# Editing a nanobody against a DUF2384 domain

A leucine lying beside a run of helical alanines distinguished this site on a DUF2384 domain-containing protein from a Solirubrobacterales bacterium. The binder was a 122-residue nanobody, numbered sequentially along its chain, as was the target.

Target: MTLTEVGQSETTFAGRLAAAALGSGVGLVDLERLLPVSERTLRRWLDGETNPRPRDRERALEVIVVLEELARVFKPEGAAIWLFAPNPAFDFAKPADLLTEGRYLEVIGAIEAMGEGVFV

Starting nanobody: QVQLVESGGGLVQAGASLRLSCAASGSTFSSILYSMGWYRQAPGKQRELVAAIFGGNIFTNYADSVKGRFTISRDRAKNMVYLQMNSLKPEDTAVYYCNFKEAKKSVQYDSWGQGTQVTVSS

Predicted structure:
């Protein structure tokens, strides 16, 4: 049982985001780089003070899913390194940059391949 | 760095209750991205999550095997976390560890207590 697996049973948006970030090993700076919102807005989401607008919520949910999948495959130290390092599978683009470009399906596919024992 | 000290473990009969306590100290809790929780490890098994609190008690999670029997709670003023364990079973026998995870900027801190033994006799 991992932190993110337990976090699915009683979930607010803020709780799911926190569990995914903590389970995958990313920090506030990393989330700010992945999401199109200010640090102040992100803190308010995590504190439960505000809910994201529909557009921001959609992007945040994509990031949450990616972080949850990374937590299945990596120890916390590895997920952030993988996200922010140039990757040969993406012509040396960073997976985080693909996420900001809206290409999250390619990122998920690569993570799923690693979970099946196929390196990318 | 956060220091964690567990207490409240012991030997009890099946069906009994125990309350574990974890005292946290250090210059922490300024981040809103953190969790406090309890893990347990039985002989020959991997350490597993039992229960966790995220943020300021906004959200709690439990392992399926303890739902309805265990309750995690926190006293922010005293920097304490508690695990109330009711209807204990022999399968709950393990060393219970308090854990604190905190994310600051791009670094996560992961602190563990020394553990407290819980033994449930049949």
């Amino acid at each position: 049982m991992t932190l993110t697996e337990v976090g699915q049973s009683e979930t607010t948006f803020a709780g799911r985001l926190a569990a995914a970030a903590l389970g995958s090993g990313v920090g506030l700076v990393d989330l700010e780089r992945l999401l199109p919102v200010s640090e102040r807005t992100l803190r308010r989401w995590l504190d439960g003070e505000t809910n994201p607008r529909p557009r921001d919520r959609e992007r945040a949910l994509e990031v949450i899913v990616v972080l949850e999948e990374l937590a299945r495959v990596f120890k916390p130290e590895g997920a952030a390194i993988w996200l922010f390092a140039p990757n040969p599978a993406f012509d040396f683009a960073k997976p985080a940059d693909l996420l900001t470009e809206g290409r999250y399906l390619e990122v998920i596919g690569a993570i799923e391949a690693m979970g099946e024992g196929v390196f990318v | 760095q956060v220091q964690l000290v567990e207490s409240g473990g012991g030997l009890v009969q099946a069906g009994a209750s125990l309350r574990l306590s974890c005292a946290a100290s250090g210059s922490t809790f300024s981040s809103i991205l953190y969790s406090m929780g309890w893990y347990r490890q039985a002989p020959g098994k991997q350490r597993e999550l039992v229960a966790a609190i995220f943020g300021g008690n906004i959200f709690t999670n439990y392992a399926d095997s303890v739902k309805g029997r265990f309750t995690i709670s926190r006293d922010r003023a005293k920097n304490m976390v508690y695990l109330q364990m009711n209807s204990l079973k022999p399968e709950d026998t393990a060393v219970y560890y308090c854990n604190f995870k905190e994310a600051k900027k791009s670094v996560q801190y992961d602190s563990w207590g020394q553990g407290t033994q819980v033994t449930v006799s049949s």

All structures and binding outcomes were computed by prediction; none was measured in the laboratory. Each mutant was built from and compared with the incumbent, the best design so far. Edited positions always belong to the nanobody.

## I to V at position 32, I to G at 58, F to Q at 59

In CDR1, I32 packed on target R43 and L46. In CDR2, I58 grazed target T12, and F59 lay against E10, T11 and G15. Compared with the starting design, the mutant gained predicted affinity and became the incumbent. The pose shifted: V32 added target D47, G58 made no steady contact, and Q59 hydrogen-bonded to target T12. An amide may have suited this polar loop, although no edit was isolated.

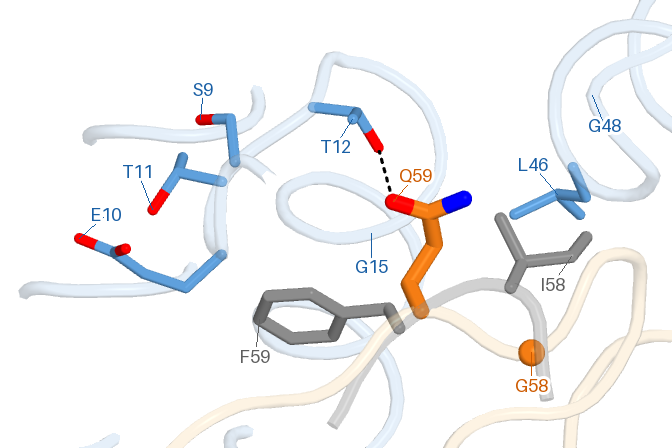
F to Q at 59 and I to G at 58 near target E10, T11, T12 and G15, with old side chains gray, new ones orange and target residues blue. Only one of the repeated predictions is pictured each time, with dashes for its possible hydrogen bonds; the text follows the consensus of the predictions, so the two can differ.

## S to T at position 35, K to Y at 105

S35 brushed target L22, while K105 in CDR3 formed a backbone hydrogen bond with target L28. After these edits, predicted affinity decreased. T35 packed on target L3 and L22, and the bond from position 105 moved to G27. The shifted pose cost Q59 and Q108 some target contacts, perhaps outweighing the gains.

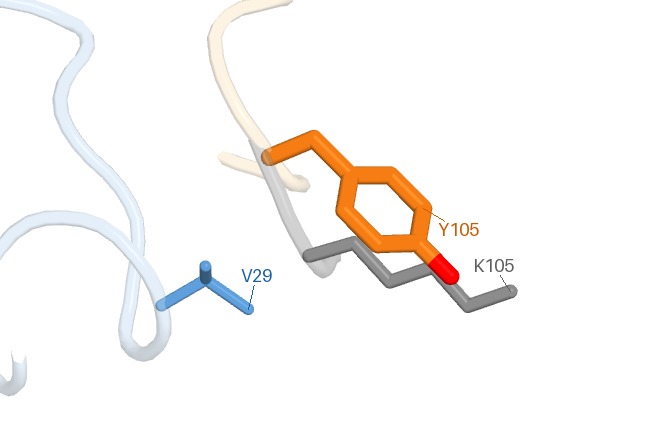
K to Y at 105 beside target V29.

## F to I at position 54, G to N at 56

F54 covered target A18, A19 and L22; G56 only skirted L46 and D47. Enhanced binding followed in the model, and both edits were kept. I54 retained the alanines, N56 hydrogen-bonded to target D47, and binder L33 regained a contact with target L28. The new bond and closer CDR1 packing plausibly contributed.

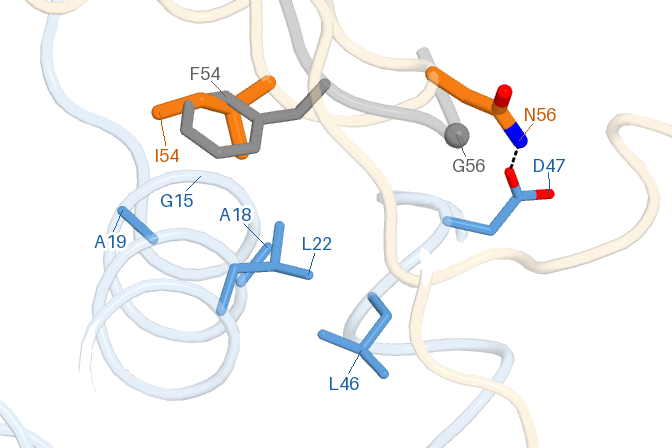
F to I at 54 and G to N at 56 with target A18, A19, L22 and D47.

## Y to V at position 34, A to R at 103

Both original residues lightly touched target L22, and A103 also approached V26 and G27. The mutant was predicted to bind far more loosely than the incumbent. No reliable pose emerged. Arginine may have crowded the site, or losing tyrosine may have unsettled CDR1.

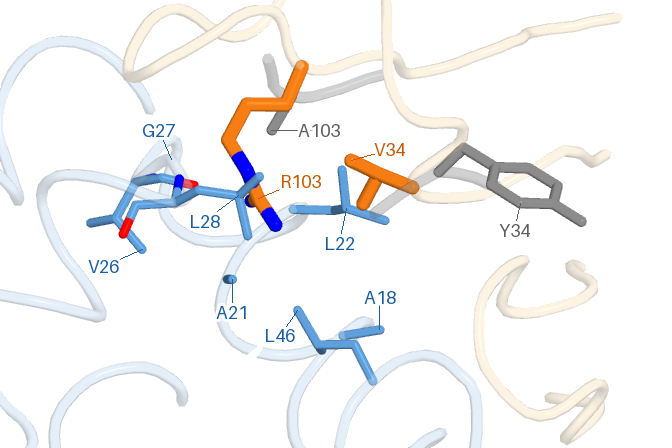
A to R at 103 and Y to V at 34, overlaid on the earlier pose near target L22, V26 and G27.

## V to D at position 32, G to S at 58

V32 rested on target R43 and L46, and G58 grazed G7. Predicted binding deteriorated. D32 formed a salt bridge with target R43 but lost L46 and sat near the like-charged D47. Repulsion and lost hydrophobic packing probably outweighed that bridge and the hydrogen bonds from S58 to target E5 and Q8.

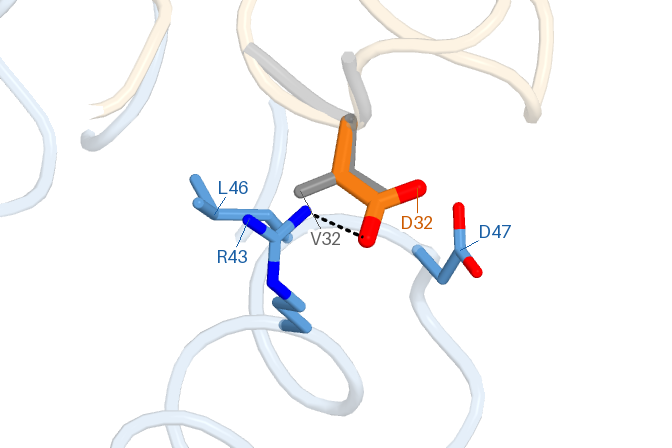
V to D at 32 among target R43, L46 and D47.

## L to V at position 33, I to F at 54

L33 nestled among target A18, A21, L22, G27, L28 and L46, while I54 covered A18 and A19. The edits sharply reduced modelled binding, leaving no dependable pose. Since earlier incumbents had accommodated F54, the likelier cause was valine, too short to fill this hydrophobic pocket.

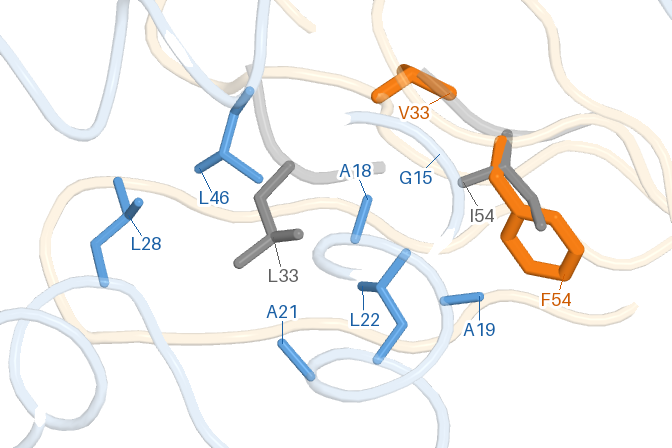
L to V at 33 and I to F at 54, overlaid on the earlier pose near target A18, A19, L22 and L28.

## L to I at position 33, T to N at 60

L33 occupied the same pocket, and T60 skimmed target G7, Q8 and S9. Against the incumbent, this mutant showed a large predicted loss of affinity and could not be placed with confidence. Isoleucine, like valine, branches next to the backbone and may have fitted poorly, though N60 could have shared responsibility.

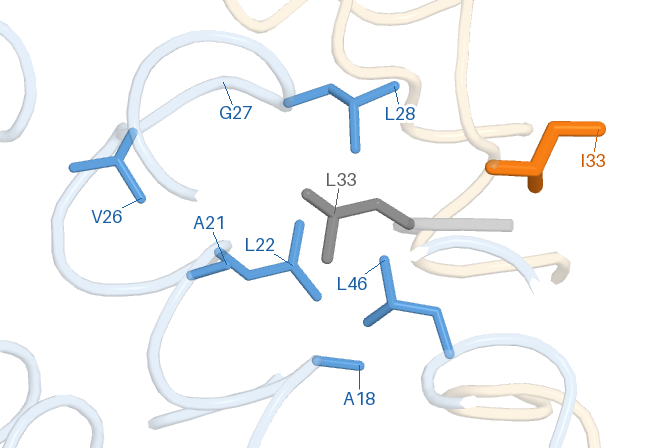
L to I at 33 with target A18, A21, L22, L28 and L46.

## G to R at position 58, K to L at 105

G58 lay at the fringe, near target G7; K105 packed on target V29 and bonded to its backbone. Computed affinity fell as a result. L105 kept these contacts and added a backbone bond to target L28, R58 found no steady partner, and V32 lost target R43. These contacts did not clearly explain the decline.

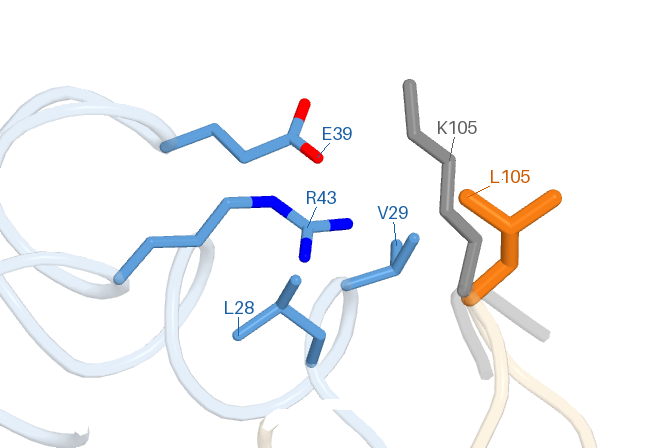
K to L at 105 near target L28 and V29.

## L to M at position 33, G to Y at 58

L33 filled its pocket, whereas G58 hardly met the target. The edits impaired predicted binding. M33 reached target L31 but gave up L22, and Y58 made a backbone bond with target Q8. Flexible methionine may have fitted less snugly than leucine, or the loop may have favored glycine at 58.

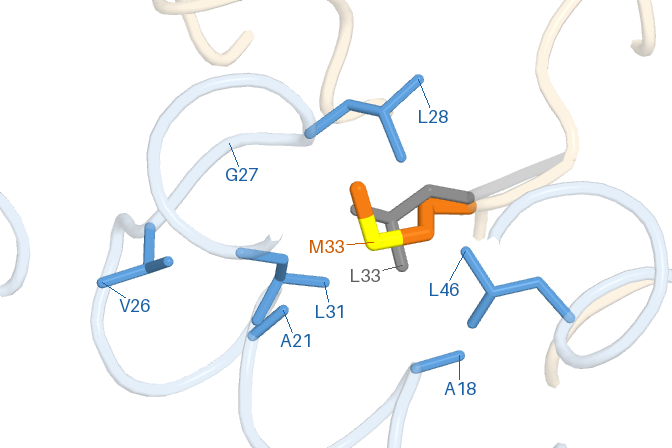
L to M at 33 among target A18, A21, L28, L31 and L46.

## I to S at position 53, I to K at 54, T to L at 60, A to F at 103

I53 had no steady target contact, I54 covered target A18 and A19, and T60 and A103 touched only lightly. The prediction was for much looser binding, with no trustworthy pose. A charge against the alanines or a ring at 103 could have been responsible, but four simultaneous edits obscured the cause.

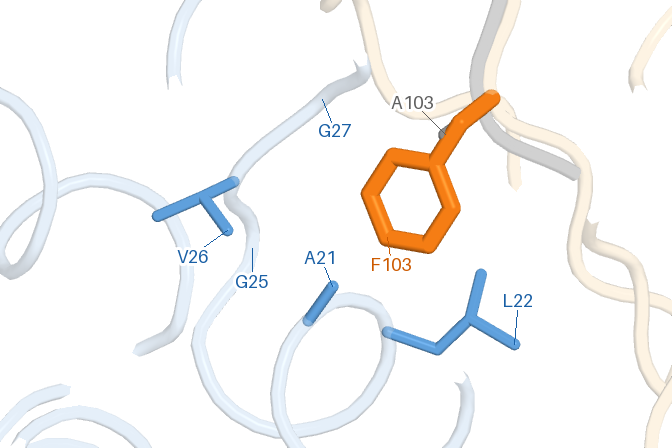
A to F at 103, overlaid on the earlier pose near target L22, V26 and G27.

## N to E at position 57, K to T at 105, S to G at 106, V to S at 107

N57 grazed target T12 and A14. K105 held target V29, S106 brushed it, and V107 had no regular partner. Predicted binding improved, and all four edits were carried forward. E57 hydrogen-bonded to target T12. T105 released V29, but G106 and S107 formed backbone bonds with target G25, and G106 also bonded to D30. Binder A103 now packed on target L22, and Q108 on P76. Smaller side chains may have let CDR3 settle closer.

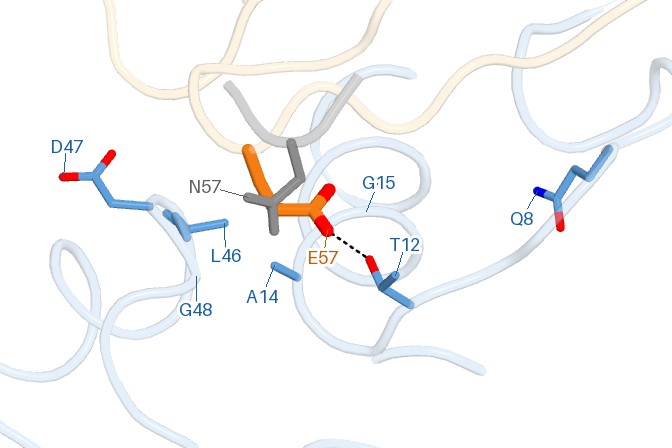
N to E at 57 near target T12, A14 and D47.

## Y to H at position 34, Q to F at 59

Y34 brushed target L22; Q59 packed on target T11 and G15 and bonded to the T12 backbone. The edits greatly reduced expected binding. H34 remained peripheral, while F59 spread across target Q8, T11, G15 and A19 in a shifted pose. Neither F59 nor E57 bonded to target T12, and losing this anchor probably mattered, although H34 may have contributed.

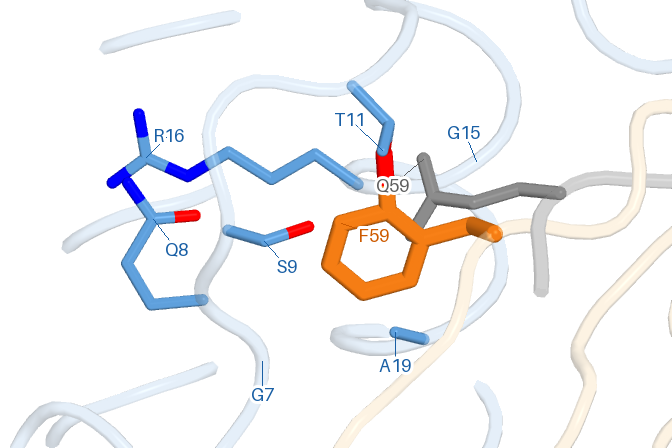
Q to F at 59 with target Q8, T11, G15 and A19.

## K to R at position 104, Q to L at 108

K104 lacked a steady partner, while Q108 bonded to the backbone of target L22 and packed on P76. The mutant gained predicted affinity over the incumbent and replaced it. L108 packed on both residues, R104 only skimmed the target, and T105 picked up target V29, though G106 lost its G25 bond. Hydrophobic packing seemingly repaid the lost hydrogen bonds.

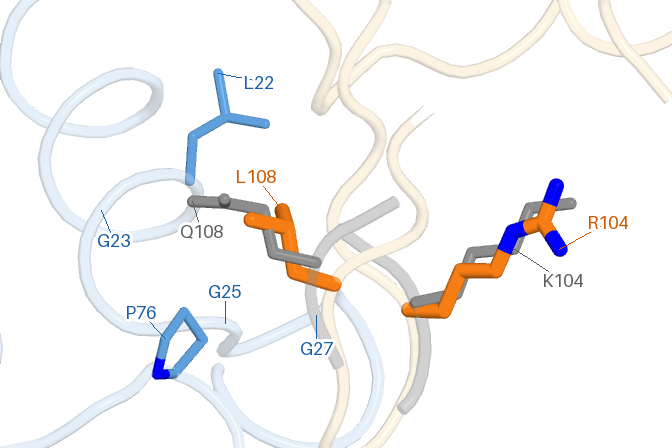
Q to L at 108 and K to R at 104 near target L22, G25 and P76.

## E to I at position 102, A to Y at 103

E102 grazed target L22, and A103 packed directly on it. Predicted affinity dropped steeply, and the model gave no credible pose. A space suited to a methyl group probably could not accept tyrosine.

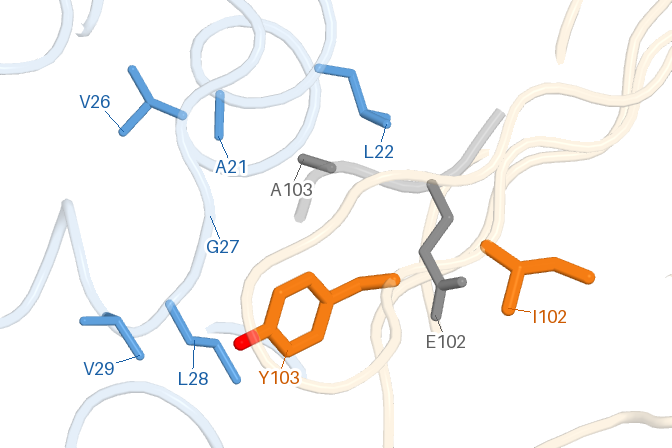
A to Y at 103 and E to I at 102, overlaid on the earlier pose near target L22, V26 and G27.

## E to K at position 102, A to F at 103

E102 and A103 again began beside target L22. Severe impairment of modelled binding followed, without a settled pose. Crowding at 103 would fit every enlargement tried there, although losing E102 could also have mattered.

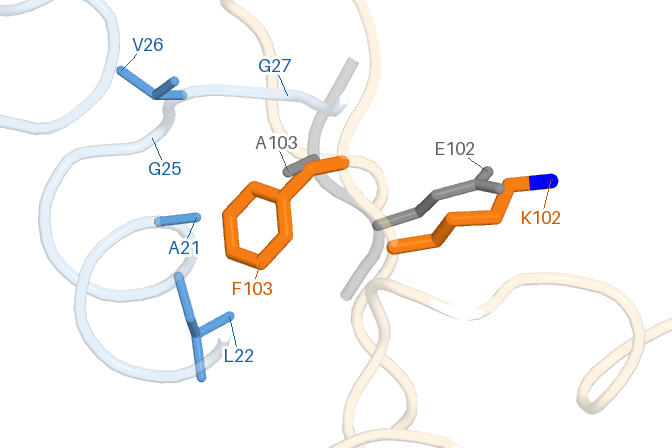
A to F at 103 and E to K at 102 near target A21, L22 and V26.

## Y to I at position 34, Q to L at 59, K to I at 101

Y34 and K101 made slight contact with target L22, and Q59 bonded to the target T12 backbone. Predicted binding was far looser, and the pose was unresolved. Leucine could not supply that side-chain bond, and Y34 may have supported the nanobody's own loops.

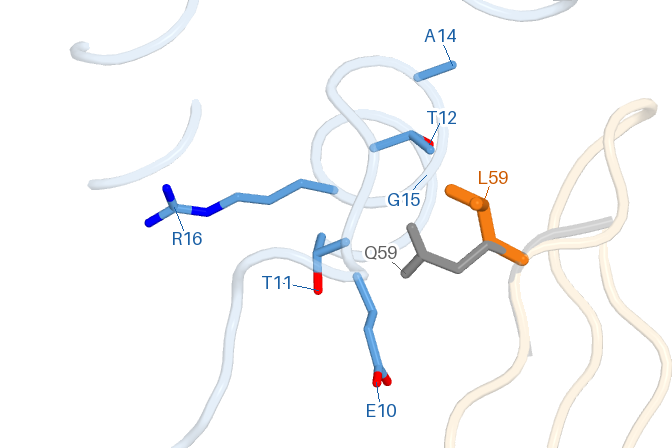
Q to L at 59, overlaid on the earlier pose near target T11, T12 and G15.

## What the target asked of a binder

The best design overall was the mutant that introduced R104 and L108. It was predicted to bind far better than the starting nanobody, through a confidently modelled interface.

Final nanobody: QVQLVESGGGLVQAGASLRLSCAASGSTFSSVLYSMGWYRQAPGKQRELVAAIIGNEGQTNYADSVKGRFTISRDRAKNMVYLQMNSLKPEDTAVYYCNFKEARTGSLYDSWGQGTQVTVSS

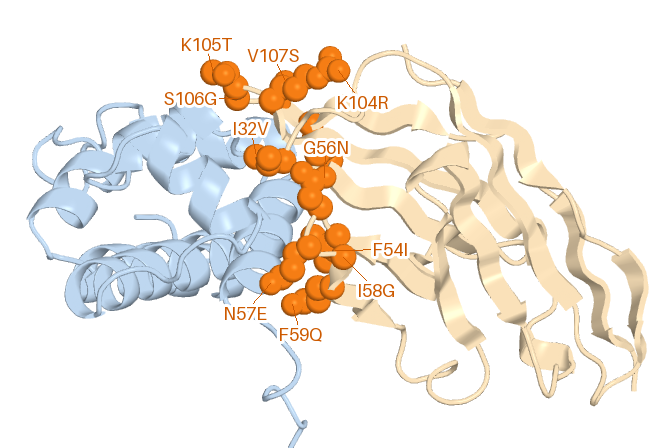
The final complex, with the target pale blue, the binder pale orange and side chains differing from the start as orange spheres.

The predictions favored a hydrophobic center: binder L33 among target A18, A21, L28 and L46, V32 against R43 and L46, I54 over A18 and A19, and a small A103 with L108 on target L22. Around it they favored hydrogen-bonding side chains, with N56 meeting target D47, and E57 and Q59 meeting T12. Compact residues at 105 to 107 brought CDR3 against target G25, V29 and D30.

They disfavored an acid at 32, bulk at 103, hydrophobic residues at 59, and replacement of L33, Y34 or G58. Because every mutant combined edits, these preferences remained inferences.